Scientist: A leucine on a short helix of the target, a major sperm protein from Meloidogyne, sits amid a cluster of hydrophobic binder side chains. Here are the two chains.

Target: MYLCVNFRTNSKTDCSTERIVGFNYVNEPIKFKSRPIKLSLYPEQLKYTKGGGFRIIEITNLGEQRIAIKVKSTNKKLFYAKPVFAFITSKSTTFIHIYRTNSESDCPEKIVIHAVEVSHLETDPANSFNSLLGEFGEQFNIEIEINDKN

Starting minibinder: MREIEVRRRGNVEITVYETDDPDVLIIEIRITPTRDPRRRMKPKEIINEVLDIIARRFGISRSEMGGVDIEMERIEPDFVRVRARRRRQ

How do they meet?

Colleague: The structures and outcomes are all computed, reflecting how a model rates the interface, and none is measured. That leucine is target Leu132, touched by the binder's Ile31, Pro43, Ile46 and Ile47. Nearby, the binder's fourth strand pairs with the target's backbone at Lys31 and Lys33. This design is our first reference.

Scientist: On that binder strand, what about leucine in place of Glu73 and tyrosine in place of Glu76?

Colleague: The variant is predicted to bind far more weakly. Glu73 lies against target Lys33, and Glu76 forms a salt bridge with target Arg35. With both acids gone, the model cannot place the binder reliably. Losing charge complementarity is a plausible cause.

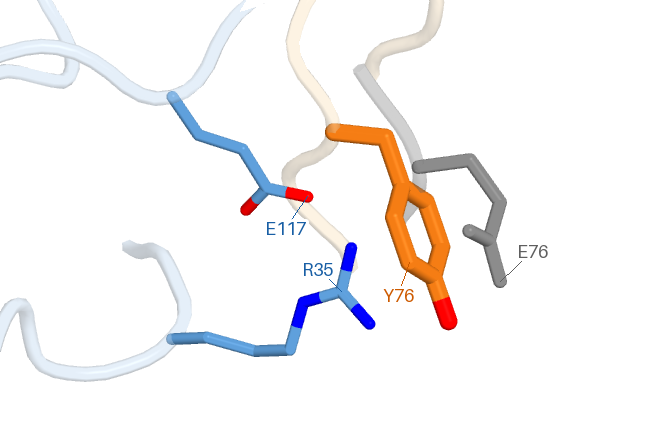
Tyrosine in place of Glu76, overlaid on the earlier pose near target Arg35 and Glu117, with the old side chain gray, the new one orange and target residues blue. Here and below, any dashes link polar atoms that lie close in one sampled model; the text follows the consensus of the predictions, so the two can differ.

Scientist: And valine in place of Glu73, alone?

Colleague: Predicted affinity falls sharply, again without a dependable pose. Valine usually suits a strand, so I infer that what matters is glutamate's reach or negative charge beside target Lys33.

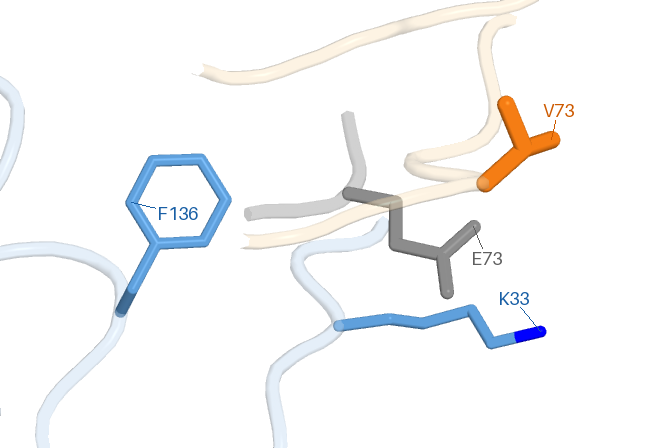
Valine in place of Glu73, overlaid on the earlier pose near target Lys33 and Phe136.

Scientist: What follows from alanine in place of Arg62, in a loop, with glutamate in place of Arg74, on the fourth strand?

Colleague: The predicted effect is negative. Arg74 reaches target Ser34, Leu133 and Phe136 and hydrogen-bonds to the backbone of Glu117. Glutamate keeps the strand pairing but loses Leu133, Phe136 and that bond, and sets a negative charge near Glu117. Ala62 rests on target Tyr25, which Arg62 only grazes. Repulsion at position 74 seems the likelier culprit, though neither substitution is isolated.

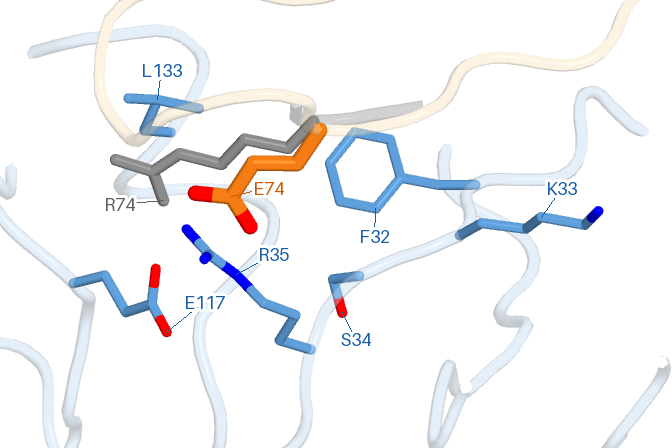
Glutamate in place of Arg74, with the old binder overlaid on the new pose, near target Lys33, Ser34, Glu117 and Leu133.

Scientist: How about aspartate in place of Met72, on the same strand, and tyrosine in place of Pro77, just beyond it?

Colleague: This pair is predicted to weaken binding greatly, and no trustworthy pose emerges. Met72 nestles among target Ile30, Phe32 and Phe136, where burying a charge should be costly. Pro77 lies along target Glu117, Val118 and Ser119, so its replacement could also contribute.

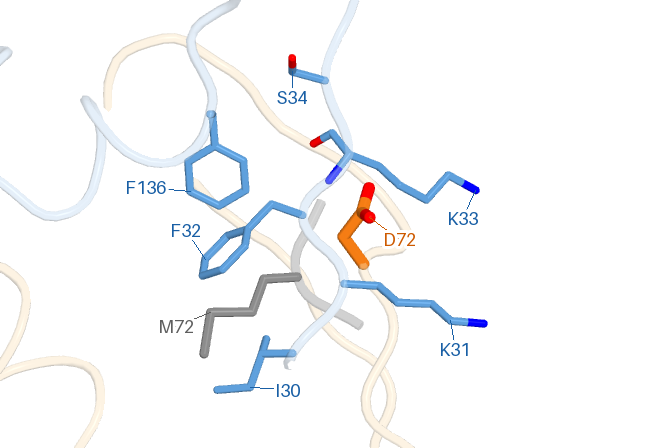
Aspartate in place of Met72, overlaid on the earlier pose near target Ile30, Phe32 and Phe136.

Scientist: What does glycine in place of Pro43 do, at the start of the binder's helix?

Colleague: It is predicted to strengthen binding, and becomes the reference. Proline touches target Asn130, Ser131 and Leu132 but has no amide hydrogen to donate. Glycine has one, and forms a backbone hydrogen bond with Asn130. Binder Ile29 also reaches Leu132. These gains apparently outweigh the loss of binder Arg40's bond to target Asn127 and binder Pro33's contact with target Glu122.

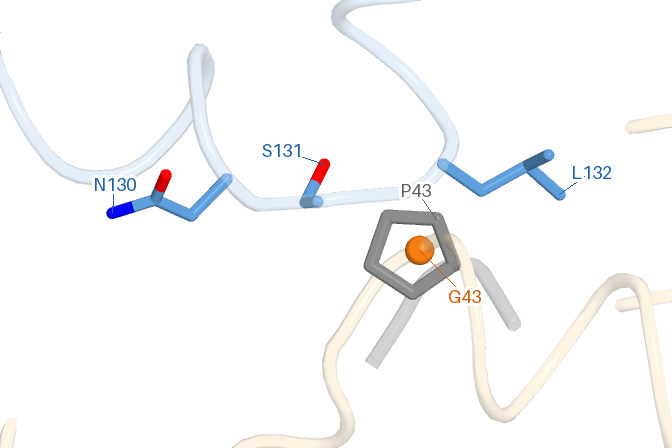
Glycine in place of Pro43, beside target Asn130, Ser131 and Leu132.

Scientist: Next is aspartate in place of Glu28, on the binder's third strand, with asparagine in place of its loop residue Arg35.

Colleague: That variant is predicted to bind more tightly, so both substitutions enter the reference. Arg35 by now only brushes target Thr123, whereas asparagine's compact amide hydrogen-bonds to both Thr123 and Asn127. Neither acid at binder position 28 has a steady partner, which suggests, without proving, that asparagine is responsible.

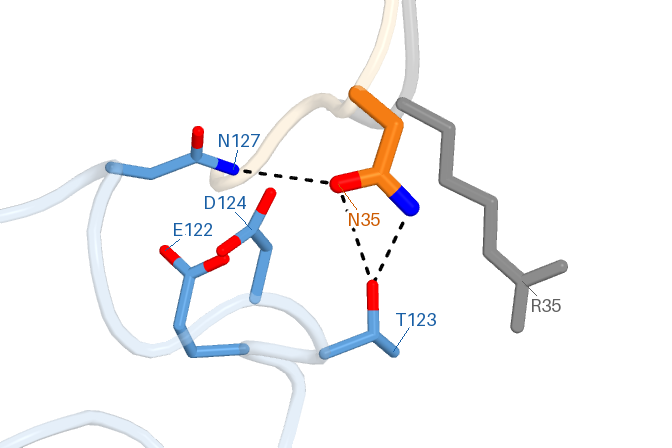
Asparagine in place of binder Arg35, near target Thr123 and Asn127.

Scientist: And glutamine in place of Met65, in a loop, with alanine in place of Asp69, on the fourth strand?

Colleague: Predicted affinity is essentially level, and the reference stays. Met65's faint contact with target Val26 disappears, Ala69 skims target Glu28, and binder Leu51, Ala55 and Ile60 pick up target Tyr25. Extra contacts at this margin bring no evident benefit.

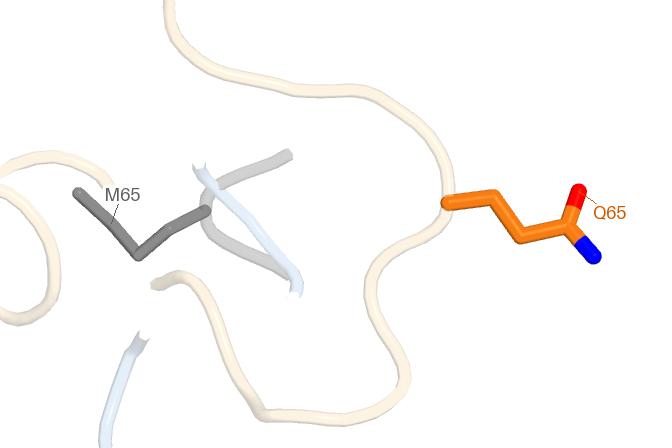
Glutamine in place of Met65, with the old binder overlaid on the new pose and no target residue near enough to draw.

Scientist: Suppose we put threonine in place of Asn35 and proline in place of Gly43?

Colleague: The variant is far less likely to bind, by the model. Threonine scarcely reaches target Thr123 and makes neither of asparagine's hydrogen bonds. Proline regains its old contacts but gives up the backbone bond to target Asn130. This fits the idea that these polar links matter, though their shares cannot be separated.

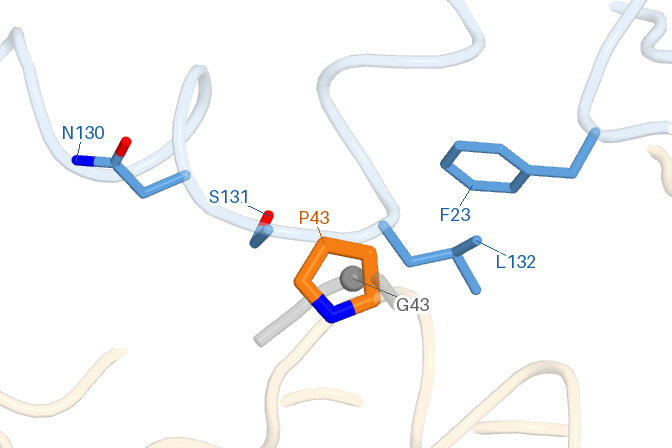
Proline in place of Gly43, near target Asn130, Ser131 and Leu132.

Scientist: What about alanine in place of Glu76, by itself?

Colleague: The predicted effect is neutral, so it is not kept. In this reference Glu76 makes only glancing contact with target Arg35. Alanine loses that, and binder Pro77 leaves target Glu117. The starting salt bridge therefore looks dispensable here.

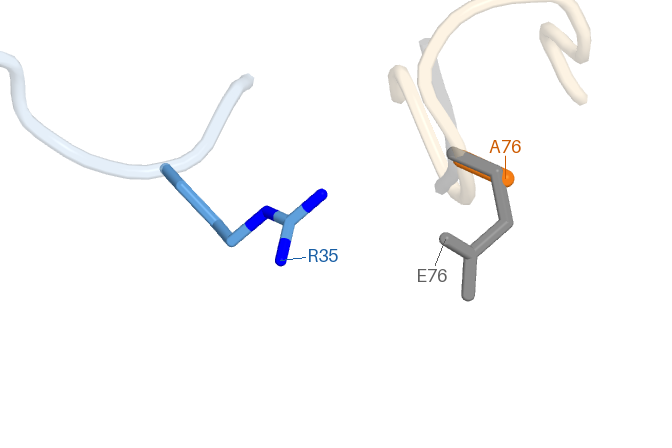
Alanine in place of Glu76, near target Arg35.

Scientist: Then asparagine in place of Arg40, in the loop, and tryptophan in place of Ile46, in the helix?

Colleague: Predicted affinity falls. Arg40, which hydrogen-bonds to target Asn127 again in this reference, gives way to a side chain that hardly reaches it. Tryptophan still touches target Leu132, and binder Ile47 gains target Glu135, but binder Ile29 loses Leu132 and Gly43 loses its backbone bond. The large ring may be pushing the helix out of position.

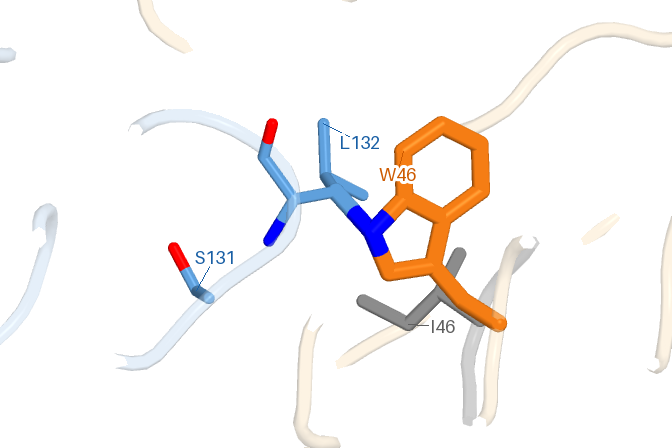
Tryptophan in place of Ile46, near target Ser131 and Leu132.

Scientist: How do alanine in place of Gly66 and glutamate in place of Arg87 fare, both in loops?

Colleague: Binding is predicted to stay about the same, and the reference stands. Gly66 skims target Val26, Asn27 and Glu28, and alanine retains only the last. Arg87's light touch on target Glu28 vanishes. Such marginal contacts probably contribute little.

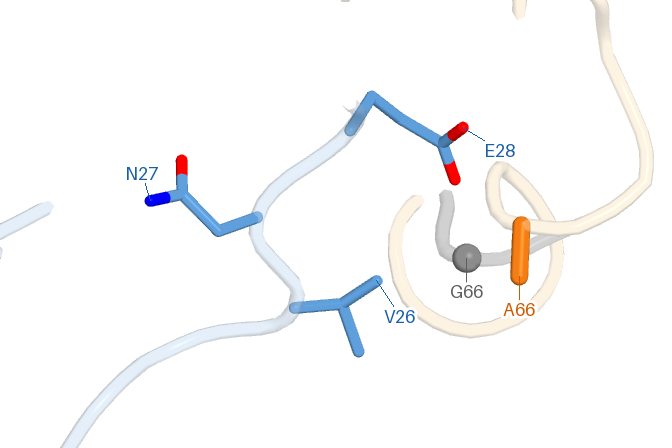
Alanine in place of Gly66, near target Val26, Asn27 and Glu28.

Scientist: And tryptophan in place of Ile70, on the fourth strand?

Colleague: The predicted effect is strongly negative. Ile70 lies against target Ile30 and pairs with the backbone of target Lys31. Tryptophan keeps the Ile30 contact but loses the pairing. Binder Met72 shifts from Ile30 toward target Leu132, and Gly43's backbone bond goes too. I infer that the ring is too bulky for the strands to stay close.

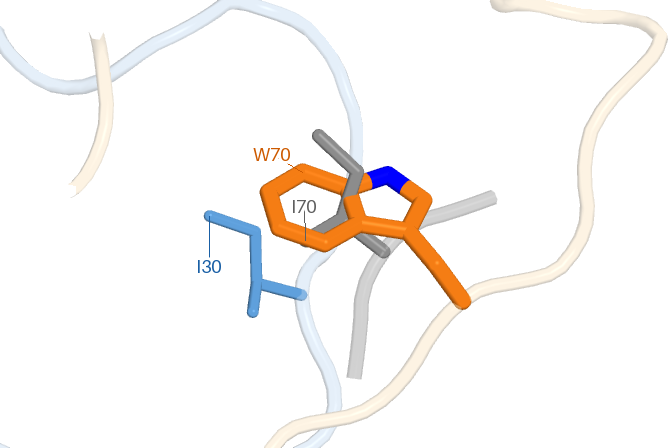
Tryptophan in place of Ile70, beside target Ile30.

Scientist: What of tryptophan in place of both Lys42, just before the helix, and Leu51, within it?

Colleague: The variant is predicted to bind much more weakly. Lys42 merely brushes target Asn130, and Leu51 has no steady partner. Trp42 now lies against Asn130 and Trp51 against target Val26 and Ile30, but binder Ile70 loses Ile30. The added bulk may displace a better-fitting contact, although either ring could be at fault.

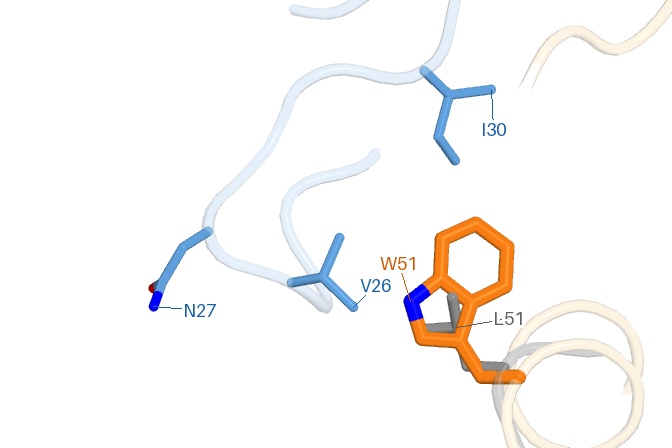
Tryptophan in place of Leu51, near target Val26, Asn27 and Ile30.

Scientist: What happens with arginine in place of Met41, in the loop, and threonine in place of Ile46?

Colleague: This one is more likely to bind, by the model, and becomes the reference. Threonine keeps isoleucine's contact with target Leu132, and binder Ile47 gains target Glu135. Arg41 grazes target Asn130 as well as Ser131, which methionine also brushes. A smaller branched residue may let the helix settle, but these modest shifts do not clearly explain the gain or assign it to either substitution.

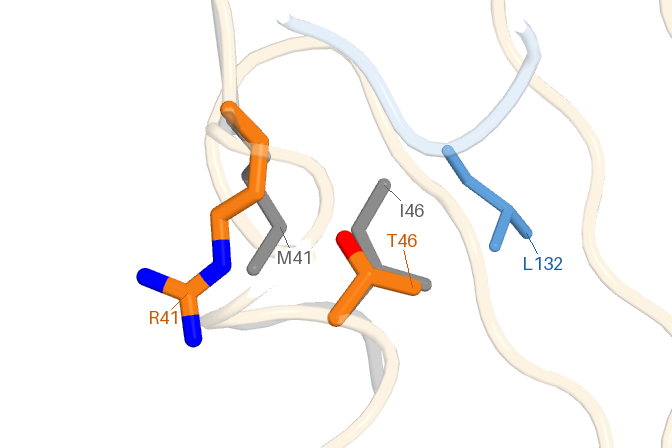
Threonine in place of Ile46 and arginine in place of Met41, with target Leu132.

Scientist: And leucine in place of Glu73, now with aspartate in place of Pro77?

Colleague: Predicted affinity drops steeply, and the model finds no convincing arrangement. Glu73's contact with target Lys33 and Pro77's with target Ser119 are both at stake. Every variant replacing Glu73 fares this way, so its loss may suffice, leaving the aspartate's role unknown.

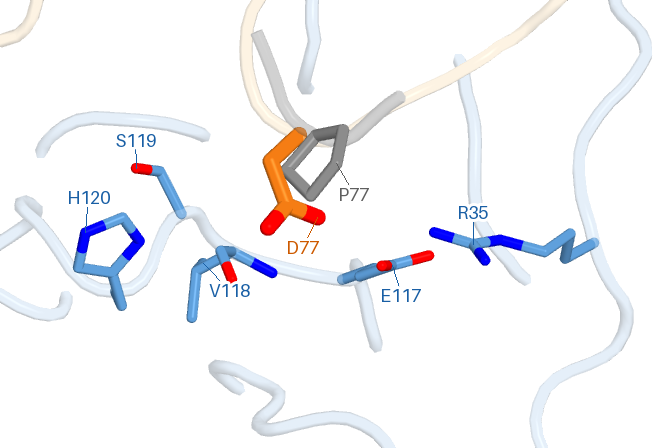
Aspartate in place of Pro77, overlaid on the earlier pose near target Glu117, Val118 and Ser119.

Scientist: What about leucine in place of Arg40 and aspartate in place of Gly66?

Colleague: The predicted effect is negligible, and neither is carried forward. Leucine still rests on target Asn127 without arginine's hydrogen bond, while binder Thr34 gains a backbone bond to that residue, perhaps compensating. Asp66 loses glycine's faint contact with target Glu28. Arginine thus appears replaceable at position 40.

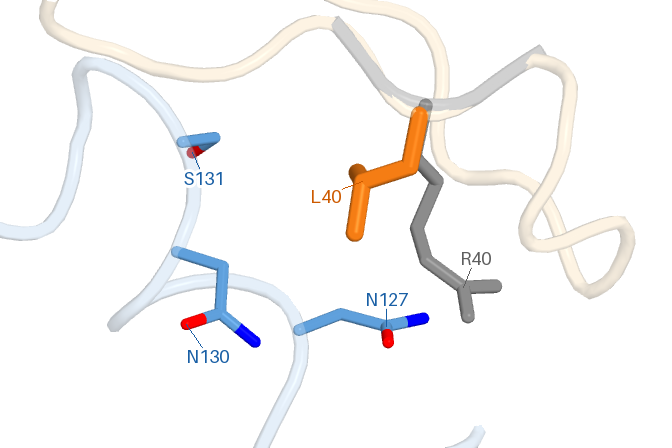
Leucine in place of Arg40, near target Asn127, Asn130 and Ser131.

Scientist: And leucine in place of Gly43?

Colleague: It is predicted to weaken binding. Leucine touches target Ser131, Leu132 and Glu135, but the backbone bond to Asn130 disappears. Binder Thr46 loses Leu132 and Ile47 loses Glu135, and new bonds from binder Thr34 and Asn35 to target Asn127 do not make up for it. Leucine has an amide hydrogen, unlike proline, so glycine's advantage probably also lies in allowing a close approach.

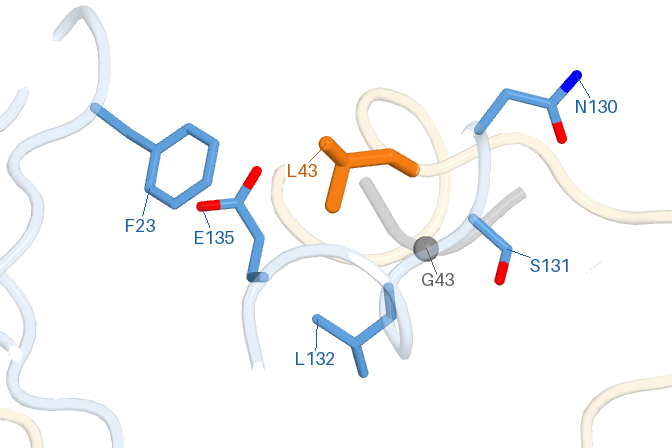
Leucine in place of Gly43, near target Asn130, Ser131, Leu132 and Glu135.

Scientist: Which design comes out best overall?

Colleague: The one carrying Asp28, Asn35, Arg41, Gly43 and Thr46. It is predicted to bind far more tightly than the start, with a confidently modelled interface.

Final minibinder: MREIEVRRRGNVEITVYETDDPDVLIIDIRITPTNDPRRRRKGKETINEVLDIIARRFGISRSEMGGVDIEMERIEPDFVRVRARRRRQ

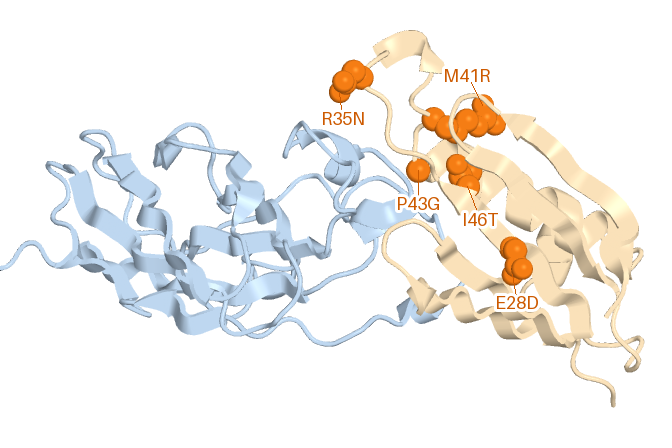
The final complex, with the target pale blue, the binder pale orange and side chains differing from the start as orange spheres.

Scientist: So what does this target want from a binder?

Colleague: The predictions favor a closely paired strand along target Lys31 and Lys33. On the binder, that means a moderately sized hydrophobic residue like Ile70 against target Ile30, Met72 among Ile30, Phe32 and Phe136, Glu73 beside Lys33, and Arg74 reaching the backbone of Glu117.

They also favor surrounding target Leu132 with the binder's compact Ile29, Ile31, Thr46, Ile47 and Val80. Glycine at binder position 43 allows a backbone bond to target Asn130, and asparagine at 35 suits target Thr123. Binder positions 65, 66, 69, 76 and 87 look tolerant.

The predictions argue against a hydrophobic residue at binder position 73, proline or leucine at 43, and tryptophan at 70. Less certainly, since they come with other substitutions, they disfavor acids at 72 or 74 and tryptophan at 42, 46 or 51.